# Shaping a helical minibinder against a carrier domain

A lone phenylalanine is the only aromatic residue at this site on the target, a carrier domain-containing protein. The rest is a mostly helical patch of aliphatic and small polar side chains, bordered by glutamates and aspartates. The binder was a three-helix miniprotein of 68 residues. All structures and binding outcomes here are computed predictions, and none comes from an assay.

Target sequence: MTDSAIDLSASDPAAEAAAGHAAAPDPELRARVLTGIGELLPRVLKRELAEVAENACLFDDLGLTSASTLELILELEDSLELQIDVEEIGEDDLRSVGSLADFVAGHTIGED

Starting binder: PPSPKLIRFFRFLVELFLKENPLGSARIFLDEGLRIIEKAIEKSKGRRESYSGYYEAFQELRKIILSQ

This is the structural model for those sequences.
């Protein structure tokens, strides 16, 4: 998203559309989640990774497994000091790095 | 008692494991998953209250699957 794309209003219509019917995810939180995922992926996969694109598929492209998925979720909660609403995770939320980041940023539980 | 939705998420992980490991068994992943959660609880020194719920749900799922 370029800065010129948002000059029409004070609110970010693209962010609102991306969030659908709920409040848009906080862009700062989403960025923290993306950074966290990128830092954790080499550790949970136990291998070096090149640059990780947001559209990279967690399973098919990055080789995430059931065990490393569980580990990634736990490590995200711990490293970011937040609680993820894991009960609401669907298969589509685990499709890619970007979809996971969207989910986590939009589904945190404020207590921990 | 563990949330049915949380158990369903962990069951999805079991199904993914079995797809990844056609010659494996659900017991292998269930035992490994419990160890992963136990280690996370230790590492966080009990500060992640959600983790005990994850552990309980994973144990309940293990009980359900191994009783079949």

Each variant was made from the running best and compared with it, and its mutations were kept only if it became the new running best. Mutations are always in the binder. Every binder residue discussed is numbered below 59, and every target residue from 59 upward.

## 1. L13A+Y54F

In the binder's first helix, L13 rested on target T69 and hydrogen-bonded through its backbone to S66. Y54, in the third helix, lay against L74, E77 and V86 and hydrogen-bonded to E77. With L13A+Y54F, predicted binding weakened sharply. No reliable binding arrangement emerged, so the new contacts were unknown. Lost leucine bulk, the lost tyrosine hydroxyl, or both could have been responsible.

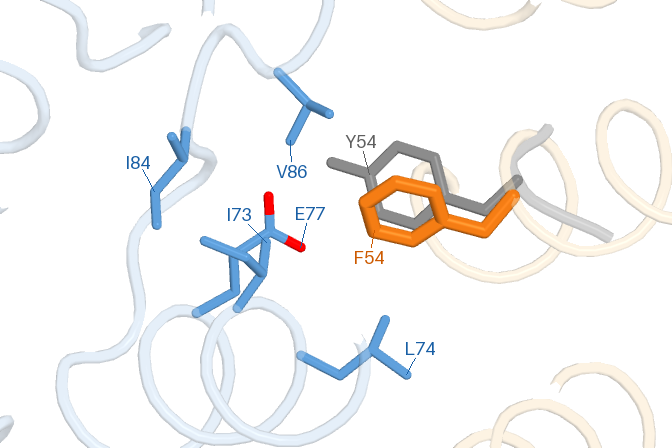
Y54F, laid onto the earlier design's pose near target L74, E77 and V86, with the old side chain gray, the new one orange and target residues blue. In every panel, a dashed line is a polar contact in that particular model; the text follows the consensus of the predictions, so the two can differ.

## 2. G33A+K39R

Both positions lay in the second helix, where G33 grazed target L70 and K39 had no lasting partner. Modelled together, G33A+K39R appeared to enhance binding, and this variant became the running best. A33 still only brushed L70, while R39 lightly touched E71. Such small contact changes explained little. Alanine favors a helix more than glycine does and may have steadied this one, but neither mutation was tested alone.

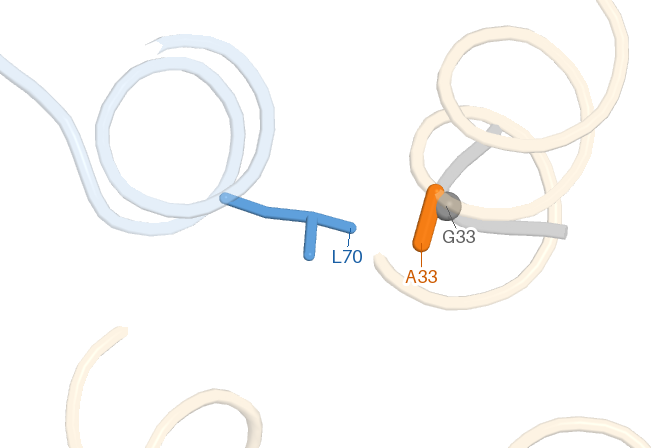
G33A beside target L70.

## 3. F29I+I37L

In the second helix, F29 covered target S66 and A67, and I37 leaned on L70. The F29I+I37L variant was seemingly a much weaker binder in the model. I29 hardly reached its partners, L37 only skimmed L70 and L74, and binder I36 and A40 lost their packing against those two leucines. A broad ring may cover the small serine and alanine better than isoleucine can, although either mutation could have loosened the helix's fit.

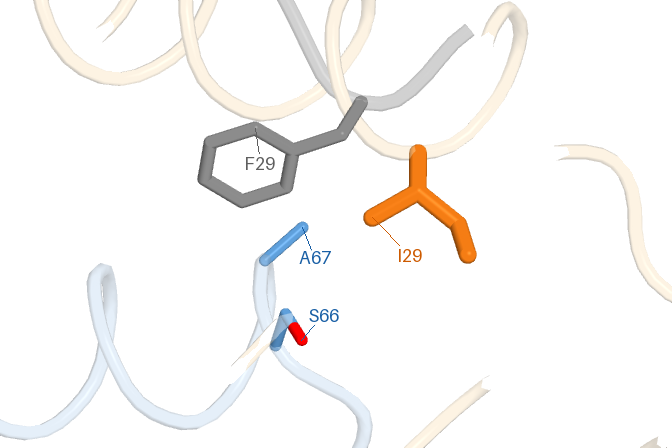
F29I beside target S66 and A67.

## 4. E20K+I37L

E20, in the first helix, touched target T65 and hydrogen-bonded to the S66 backbone, while I37 sat against L70. With E20K+I37L, predicted binding improved, making this the running best. K20 lay against F59, and L37 again skimmed L70 and L74. Elsewhere, binder K5 gained a salt bridge to D85, R8 met E87 and K19 met E91. Replacing an acid with a base plausibly suited this acidic target. Since I37L was accommodated here, F29I became the likelier cause of the previous loss.

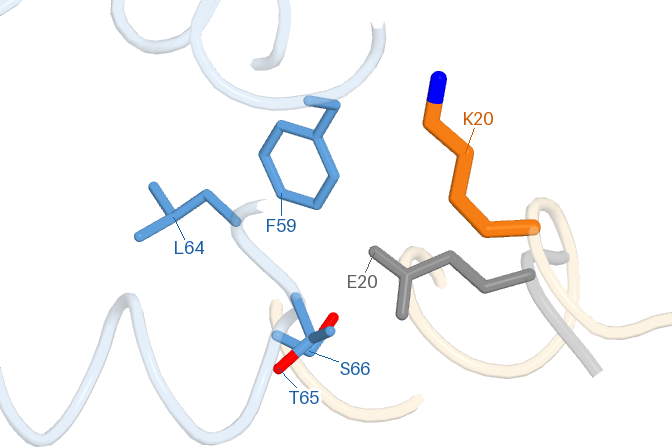
E20K near target F59, T65 and S66.

## 5. K5N+Y54S

K5, early in the first helix, formed salt bridges with target D85 and E87. Y54 lay on L74 and E77 and hydrogen-bonded to the latter. The modelled pair K5N+Y54S appeared to impair binding severely, and the binder could not be placed with confidence. Asparagine lacks lysine's charge and serine lacks tyrosine's reach and ring, so two separate attachments may have failed together.

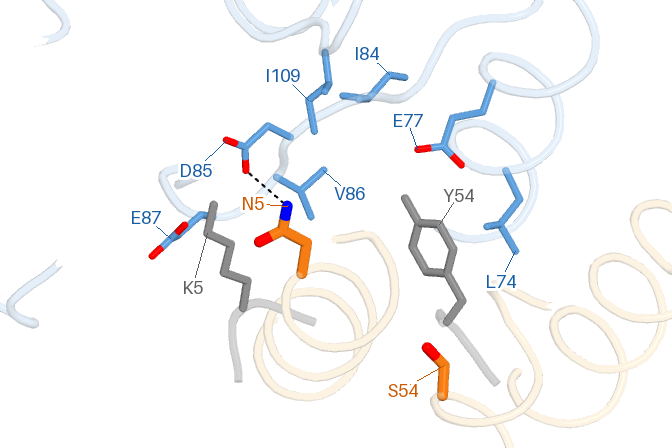
K5N+Y54S, with target L74, E77, D85 and E87.

## 6. A33W+I36Y

A33 just reached target L70, and I36, a helical turn along, nestled among A67, L70 and E71. The A33W+I36Y variant was predicted to be a far weaker binder. W33 took over the contacts with A67, L70 and E71, while Y36 lay against E71 and L74. In the first helix, K5 lost D85 and R8 lost E87. Two large rings may have shifted the whole binder, so that their own contacts came at a cost elsewhere.

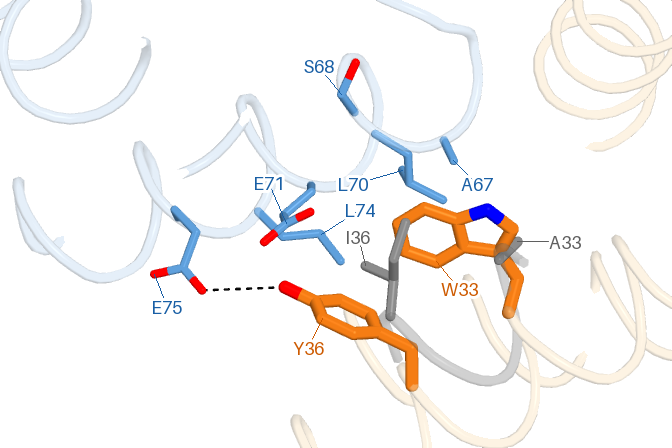
A33W+I36Y beside target A67, L70, E71 and L74.

## 7. L16A+F17N

These neighbors sat in the first helix, L16 against target F59 and E91, and F17 with its backbone hydrogen-bonded to S66. With L16A+F17N, computed binding fell steeply. N17 kept the backbone bond, but A16 merely brushed S66, and binder K19 left E91. Alanine was probably too short to reach F59, and losing the F17 ring may also have disturbed the binder's own fold.

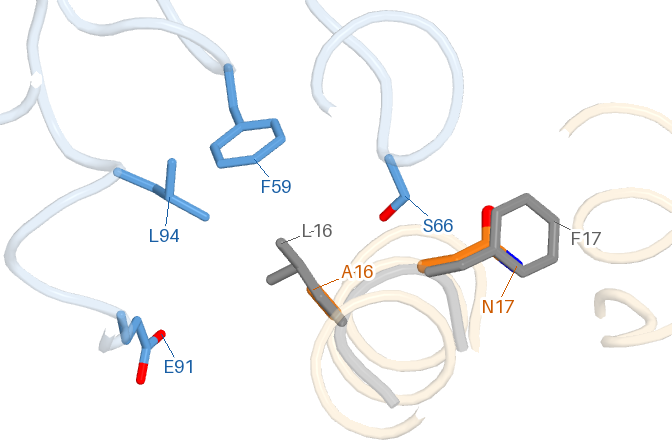
L16A+F17N near target F59, S66 and E91.

## 8. A33L+R48K

A33 made slight contact with target L70. R48, in the loop before the third helix, rested on D78 and hydrogen-bonded to the backbones of E77 and L82. Modelling A33L+R48K appeared to leave binding unaffected, so the running best stayed. L33 settled against A67 and L70, and K48 kept the E77 bond and D78 contact but lost L82. Binder R47 and S50 also lost their polar links to D78 and E77. Added hydrophobic packing may have offset these losses.

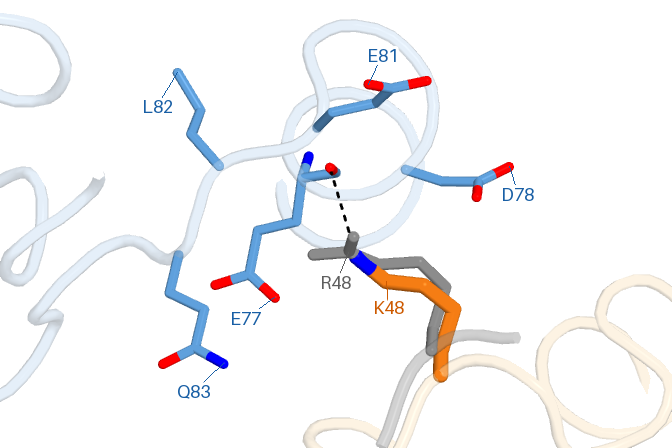
R48K near target E77, D78 and L82.

## 9. K20E+Y51F

K20 lay against target F59, and Y51, in the third helix, covered L74 and hydrogen-bonded to its backbone. The K20E+Y51F variant was seemingly no different as a binder in the model and was not kept. E20 touched F59 and regained its bond to the S66 backbone, while F51 stayed on L74 without a hydrogen bond. Unless the two effects cancelled, neither the positive charge at 20 nor the hydroxyl at 51 was essential, which cautions against crediting variant 4 to charge alone.

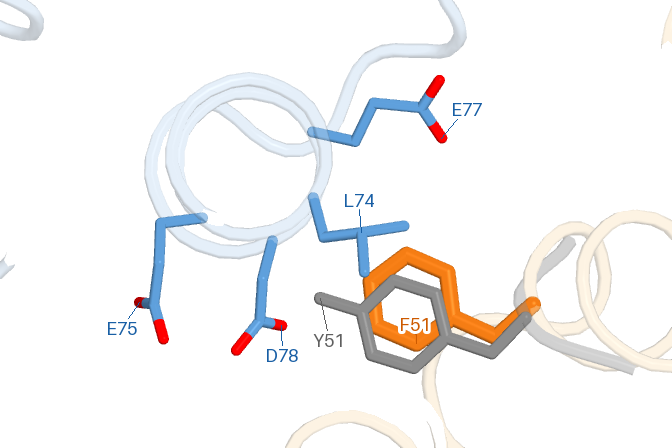
Y51F near target L74, E75, E77 and D78.

## 10. L6Y+L16M

In the first helix, L6 lightly touched target V86, and L16 pressed against F59 and E91. With L6Y+L16M, predicted binding dropped greatly. Y6 grazed Q83 instead, and M16 kept F59 but not E91. Binder K19 also lost E91, and R47 lost its salt bridge to D78. Flexible methionine may have fitted less snugly than leucine, or the bulkier tyrosine may have nudged the helix.

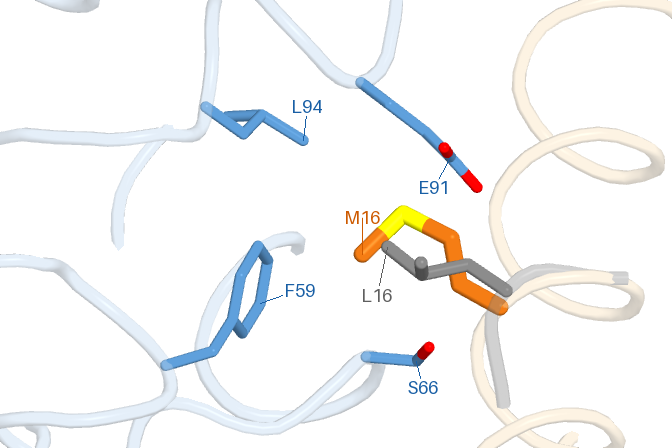
L16M near target F59, E91 and L94.

## 11. K5R+F29Y

K5 paired with target D85 and E87, while F29 capped S66 and A67. In the model, K5R+F29Y appeared to impair binding badly, leaving no trustworthy arrangement of the complex. Both mutations are conservative, and no contacts were available to explain the result. Arginine kept the charge, so one possibility is that the close fit around F29 had no room for a hydroxyl.

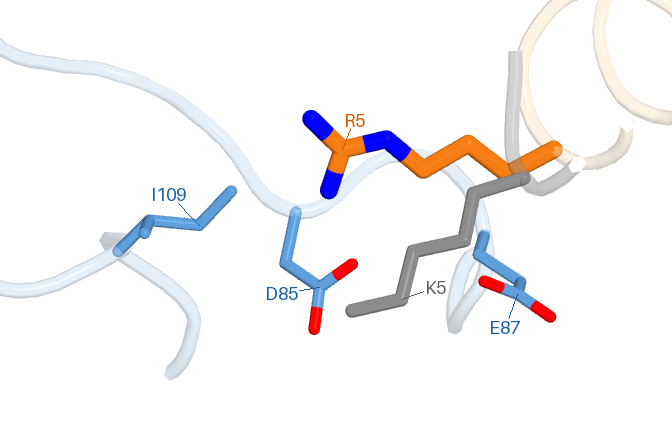
K5R near target D85 and E87.

## 12. F12E+R48K

F12, in the first helix, spread across target I89, G90, E91 and L94, while R48 held the backbones of E77 and L82 and touched D78. The F12E+R48K variant was seemingly a much poorer binder when modelled. E12 had no persistent contact, whereas K48 kept both backbone bonds. Because R48K had been tolerated in variant 8, F12E was the likelier cause. It put a negative charge against a largely hydrophobic patch, beside the acidic E91.

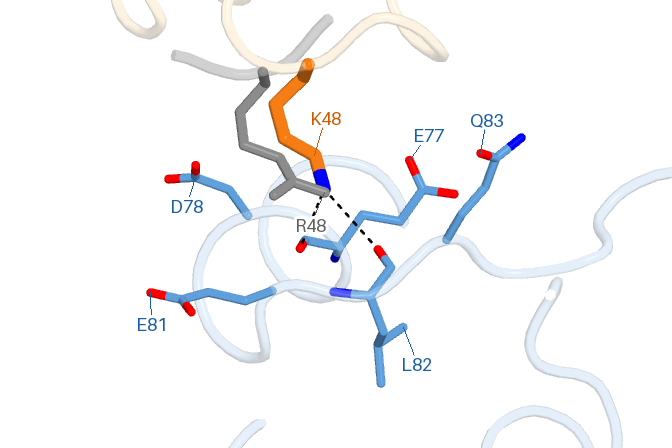
R48K beside target E77, D78 and L82.

## 13. S50R+Y54R

In the third helix, S50 and Y54 both hydrogen-bonded to target E77, with S50 also touching Q83 and Y54 covering L74. With S50R+Y54R, predicted binding weakened greatly. R50 retained only Q83. R54 formed a salt bridge with E77, bonded to the I84 backbone and touched V86, but left L74, and binder K5 and R8 lost salt bridges at the other end. Complementary charge apparently could not replace the fit of the original pair.

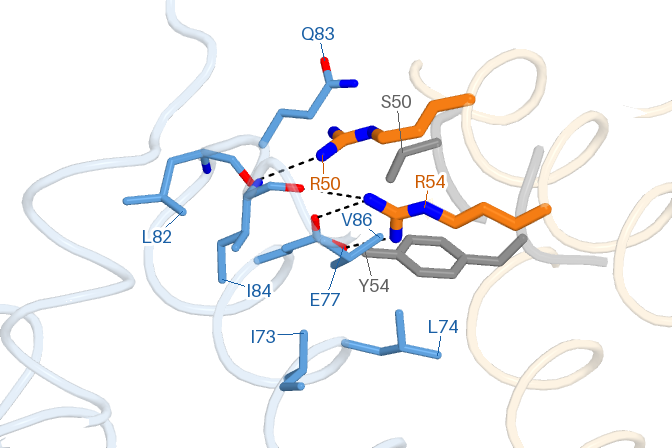
S50R+Y54R near target L74, E77, Q83, I84 and V86.

## 14. L13I+Y54T

L13 fitted among target S66, T69 and L70, with a backbone bond to S66, and Y54 spanned L74 and E77. The modelled combination L13I+Y54T appeared to impair binding heavily, and no dependable pose was found. Both new residues branch at the beta carbon, which helices accommodate less readily, and threonine is much shorter than tyrosine. Either change might have sufficed.

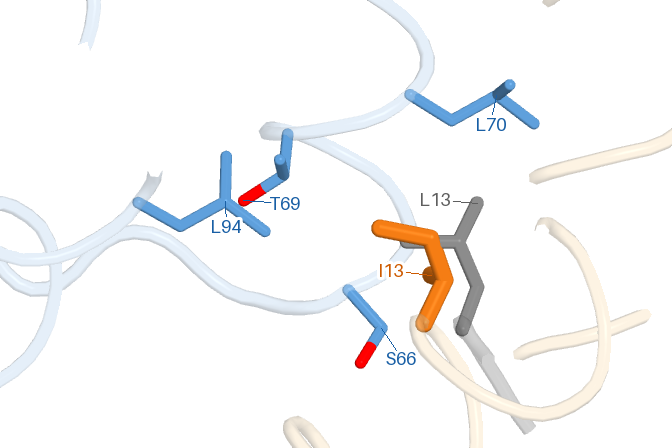
L13I near target S66, T69 and L70.

## 15. Y51F+Y54H

Both tyrosines lay on target L74, Y51 bonding to its backbone and Y54 to E77. The Y51F+Y54H variant was predicted to be a weaker binder, though the loss was moderate. F51 touched L74 and E77, and H54 preserved both the L74 contact and the E77 hydrogen bond. Y51F had been tolerated in variant 9, so suspicion fell on the smaller histidine. Still, this was the mildest result among the Y54 variants, suggesting that the position needed a ring and a hydrogen-bond donor together.

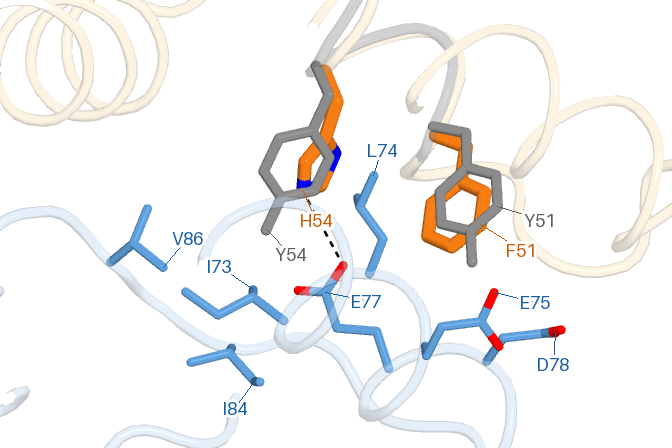
Y51F+Y54H beside target L74 and E77.

## 16. F10M+L16F

In the first helix, F10 leaned on target L70, and L16 on F59 and E91. With F10M+L16F, computed binding declined sharply. M10 made no lasting contact, while F16 retained the leucine's partners. Binder K19, R48 and S50 lost contacts with E91, D78 and E77, respectively. The missing ring over L70 was a plausible cause, although extra bulk at 16 could have contributed.

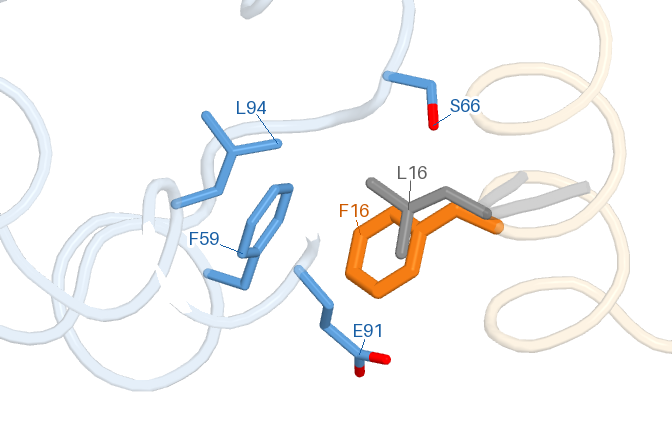
L16F near target F59, E91 and L94.

## 17. R8Y+L13I

R8, in the first helix, formed a salt bridge with target E87, and L13 touched S66, T69 and L70. Modelling R8Y+L13I appeared to impair binding greatly. Y8 found no stable partner. I13 kept its contact and backbone bond with S66 but lost T69 and L70, and binder F10 also left L70. The pair removed a favorable charge, and isoleucine's shape seemed to reach less of the surface than leucine's.

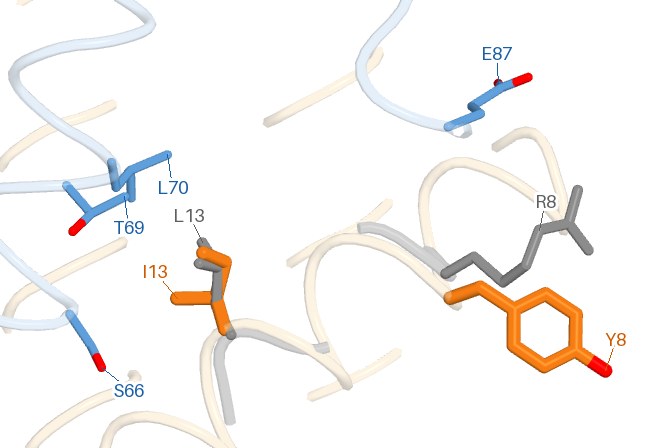
R8Y+L13I near target S66, T69, L70 and E87.

## 18. R48E+Y51W

R48 bonded to the backbones of target E77 and L82 and rested on D78, while Y51 covered L74 and bonded to its backbone. The R48E+Y51W variant was seemingly a far weaker binder in the model. E48 lost steady contact, and W51 stayed on L74 without the hydrogen bond. Glutamate cannot donate to backbone carbonyls as arginine and lysine can, and nearby acids probably repelled it. Tryptophan's bulk may have added to the cost.

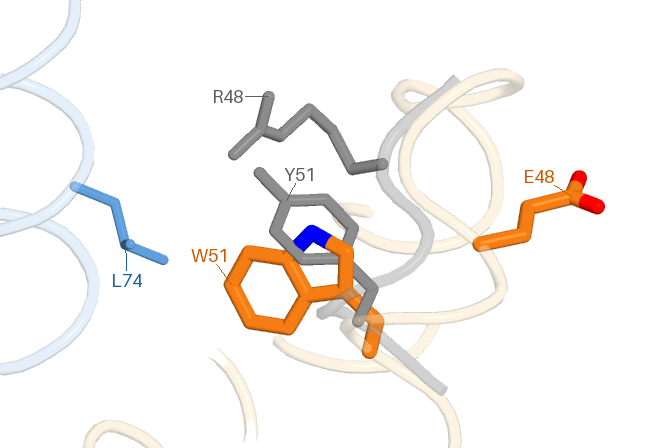
R48E+Y51W near target L74, with the old binder laid onto the new pose.

## 19. L16F+R47K

L16 sat against target F59 and E91, and the loop residue R47 formed a salt bridge with D78. With L16F+R47K, predicted binding weakened moderately. F16 kept both partners and added L94, but K47 had no steady contact, and binder S50 lost its bond to E77. The shorter lysine may have reached D78 less easily. The milder loss than in variant 16 hinted that F10M had done harm there.

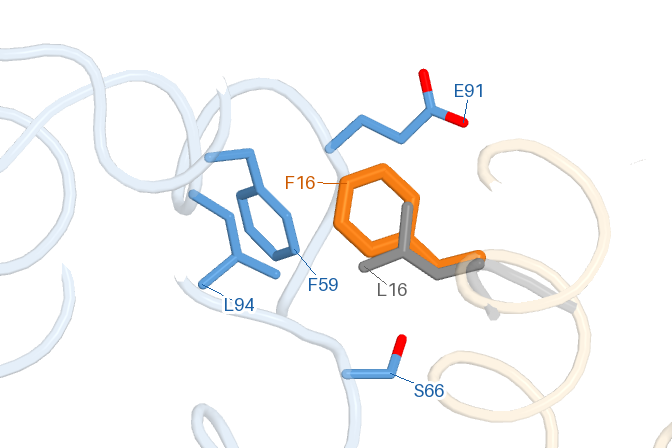
L16F beside target F59, E91 and L94.

## What this target wants from a binder

The overall best was variant 4, carrying E20K+G33A+I37L+K39R. It was predicted to bind far better than the starting design, with a confidently modelled interface.

Final binder: PPSPKLIRFFRFLVELFLKKNPLGSARIFLDEALRILERAIEKSKGRRESYSGYYEAFQELRKIILSQ

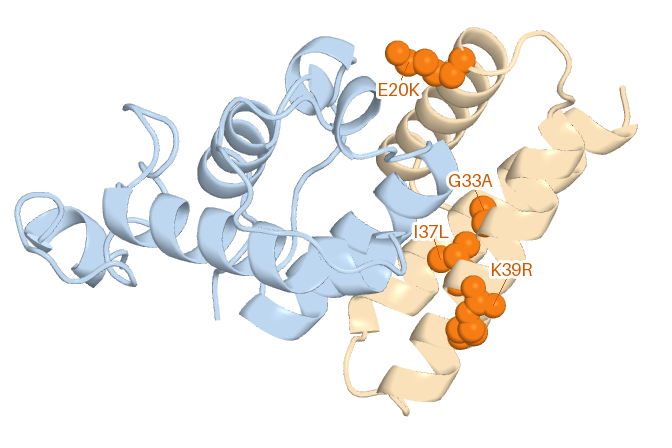
The whole final complex, with the target pale blue, the binder pale orange and side chains that differ from the start as orange spheres.

Because mutations came in pairs, preferences at single positions remain inferences. The predictions favored a closely fitted hydrophobic center. In the binder's first helix, that meant aromatic rings at 9 against target V86 and I89, at 10 against L70, and at 12 against I89 and L94. It also meant leucines at 13, among S66, T69 and L70, and at 16, against F59. In the second helix, F29 covered S66 and A67, and I36 lay against A67, L70 and E71, while position 33 accepted alanine or leucine. In the third, target L74 suited tyrosine or phenylalanine at 51 and tyrosine at 54, where the side chain also hydrogen-bonded to E77 alongside binder S50.

Around that center, the predictions favored basic residues facing the target's acids: K5 toward D85 and E87, R8 toward E87, K19 toward E91, K43 toward E75 and R47 toward D78. Position 48 suited arginine or lysine, which could bond to the target backbone, while position 20 seemed to accept either charge.

The predictions disfavored acids at 12 or 48, large rings at 33 and 36 together, and every variant that replaced L13, L16, F29 or Y54. Even a new salt bridge or extra packing did not rescue variants that disturbed the existing fit.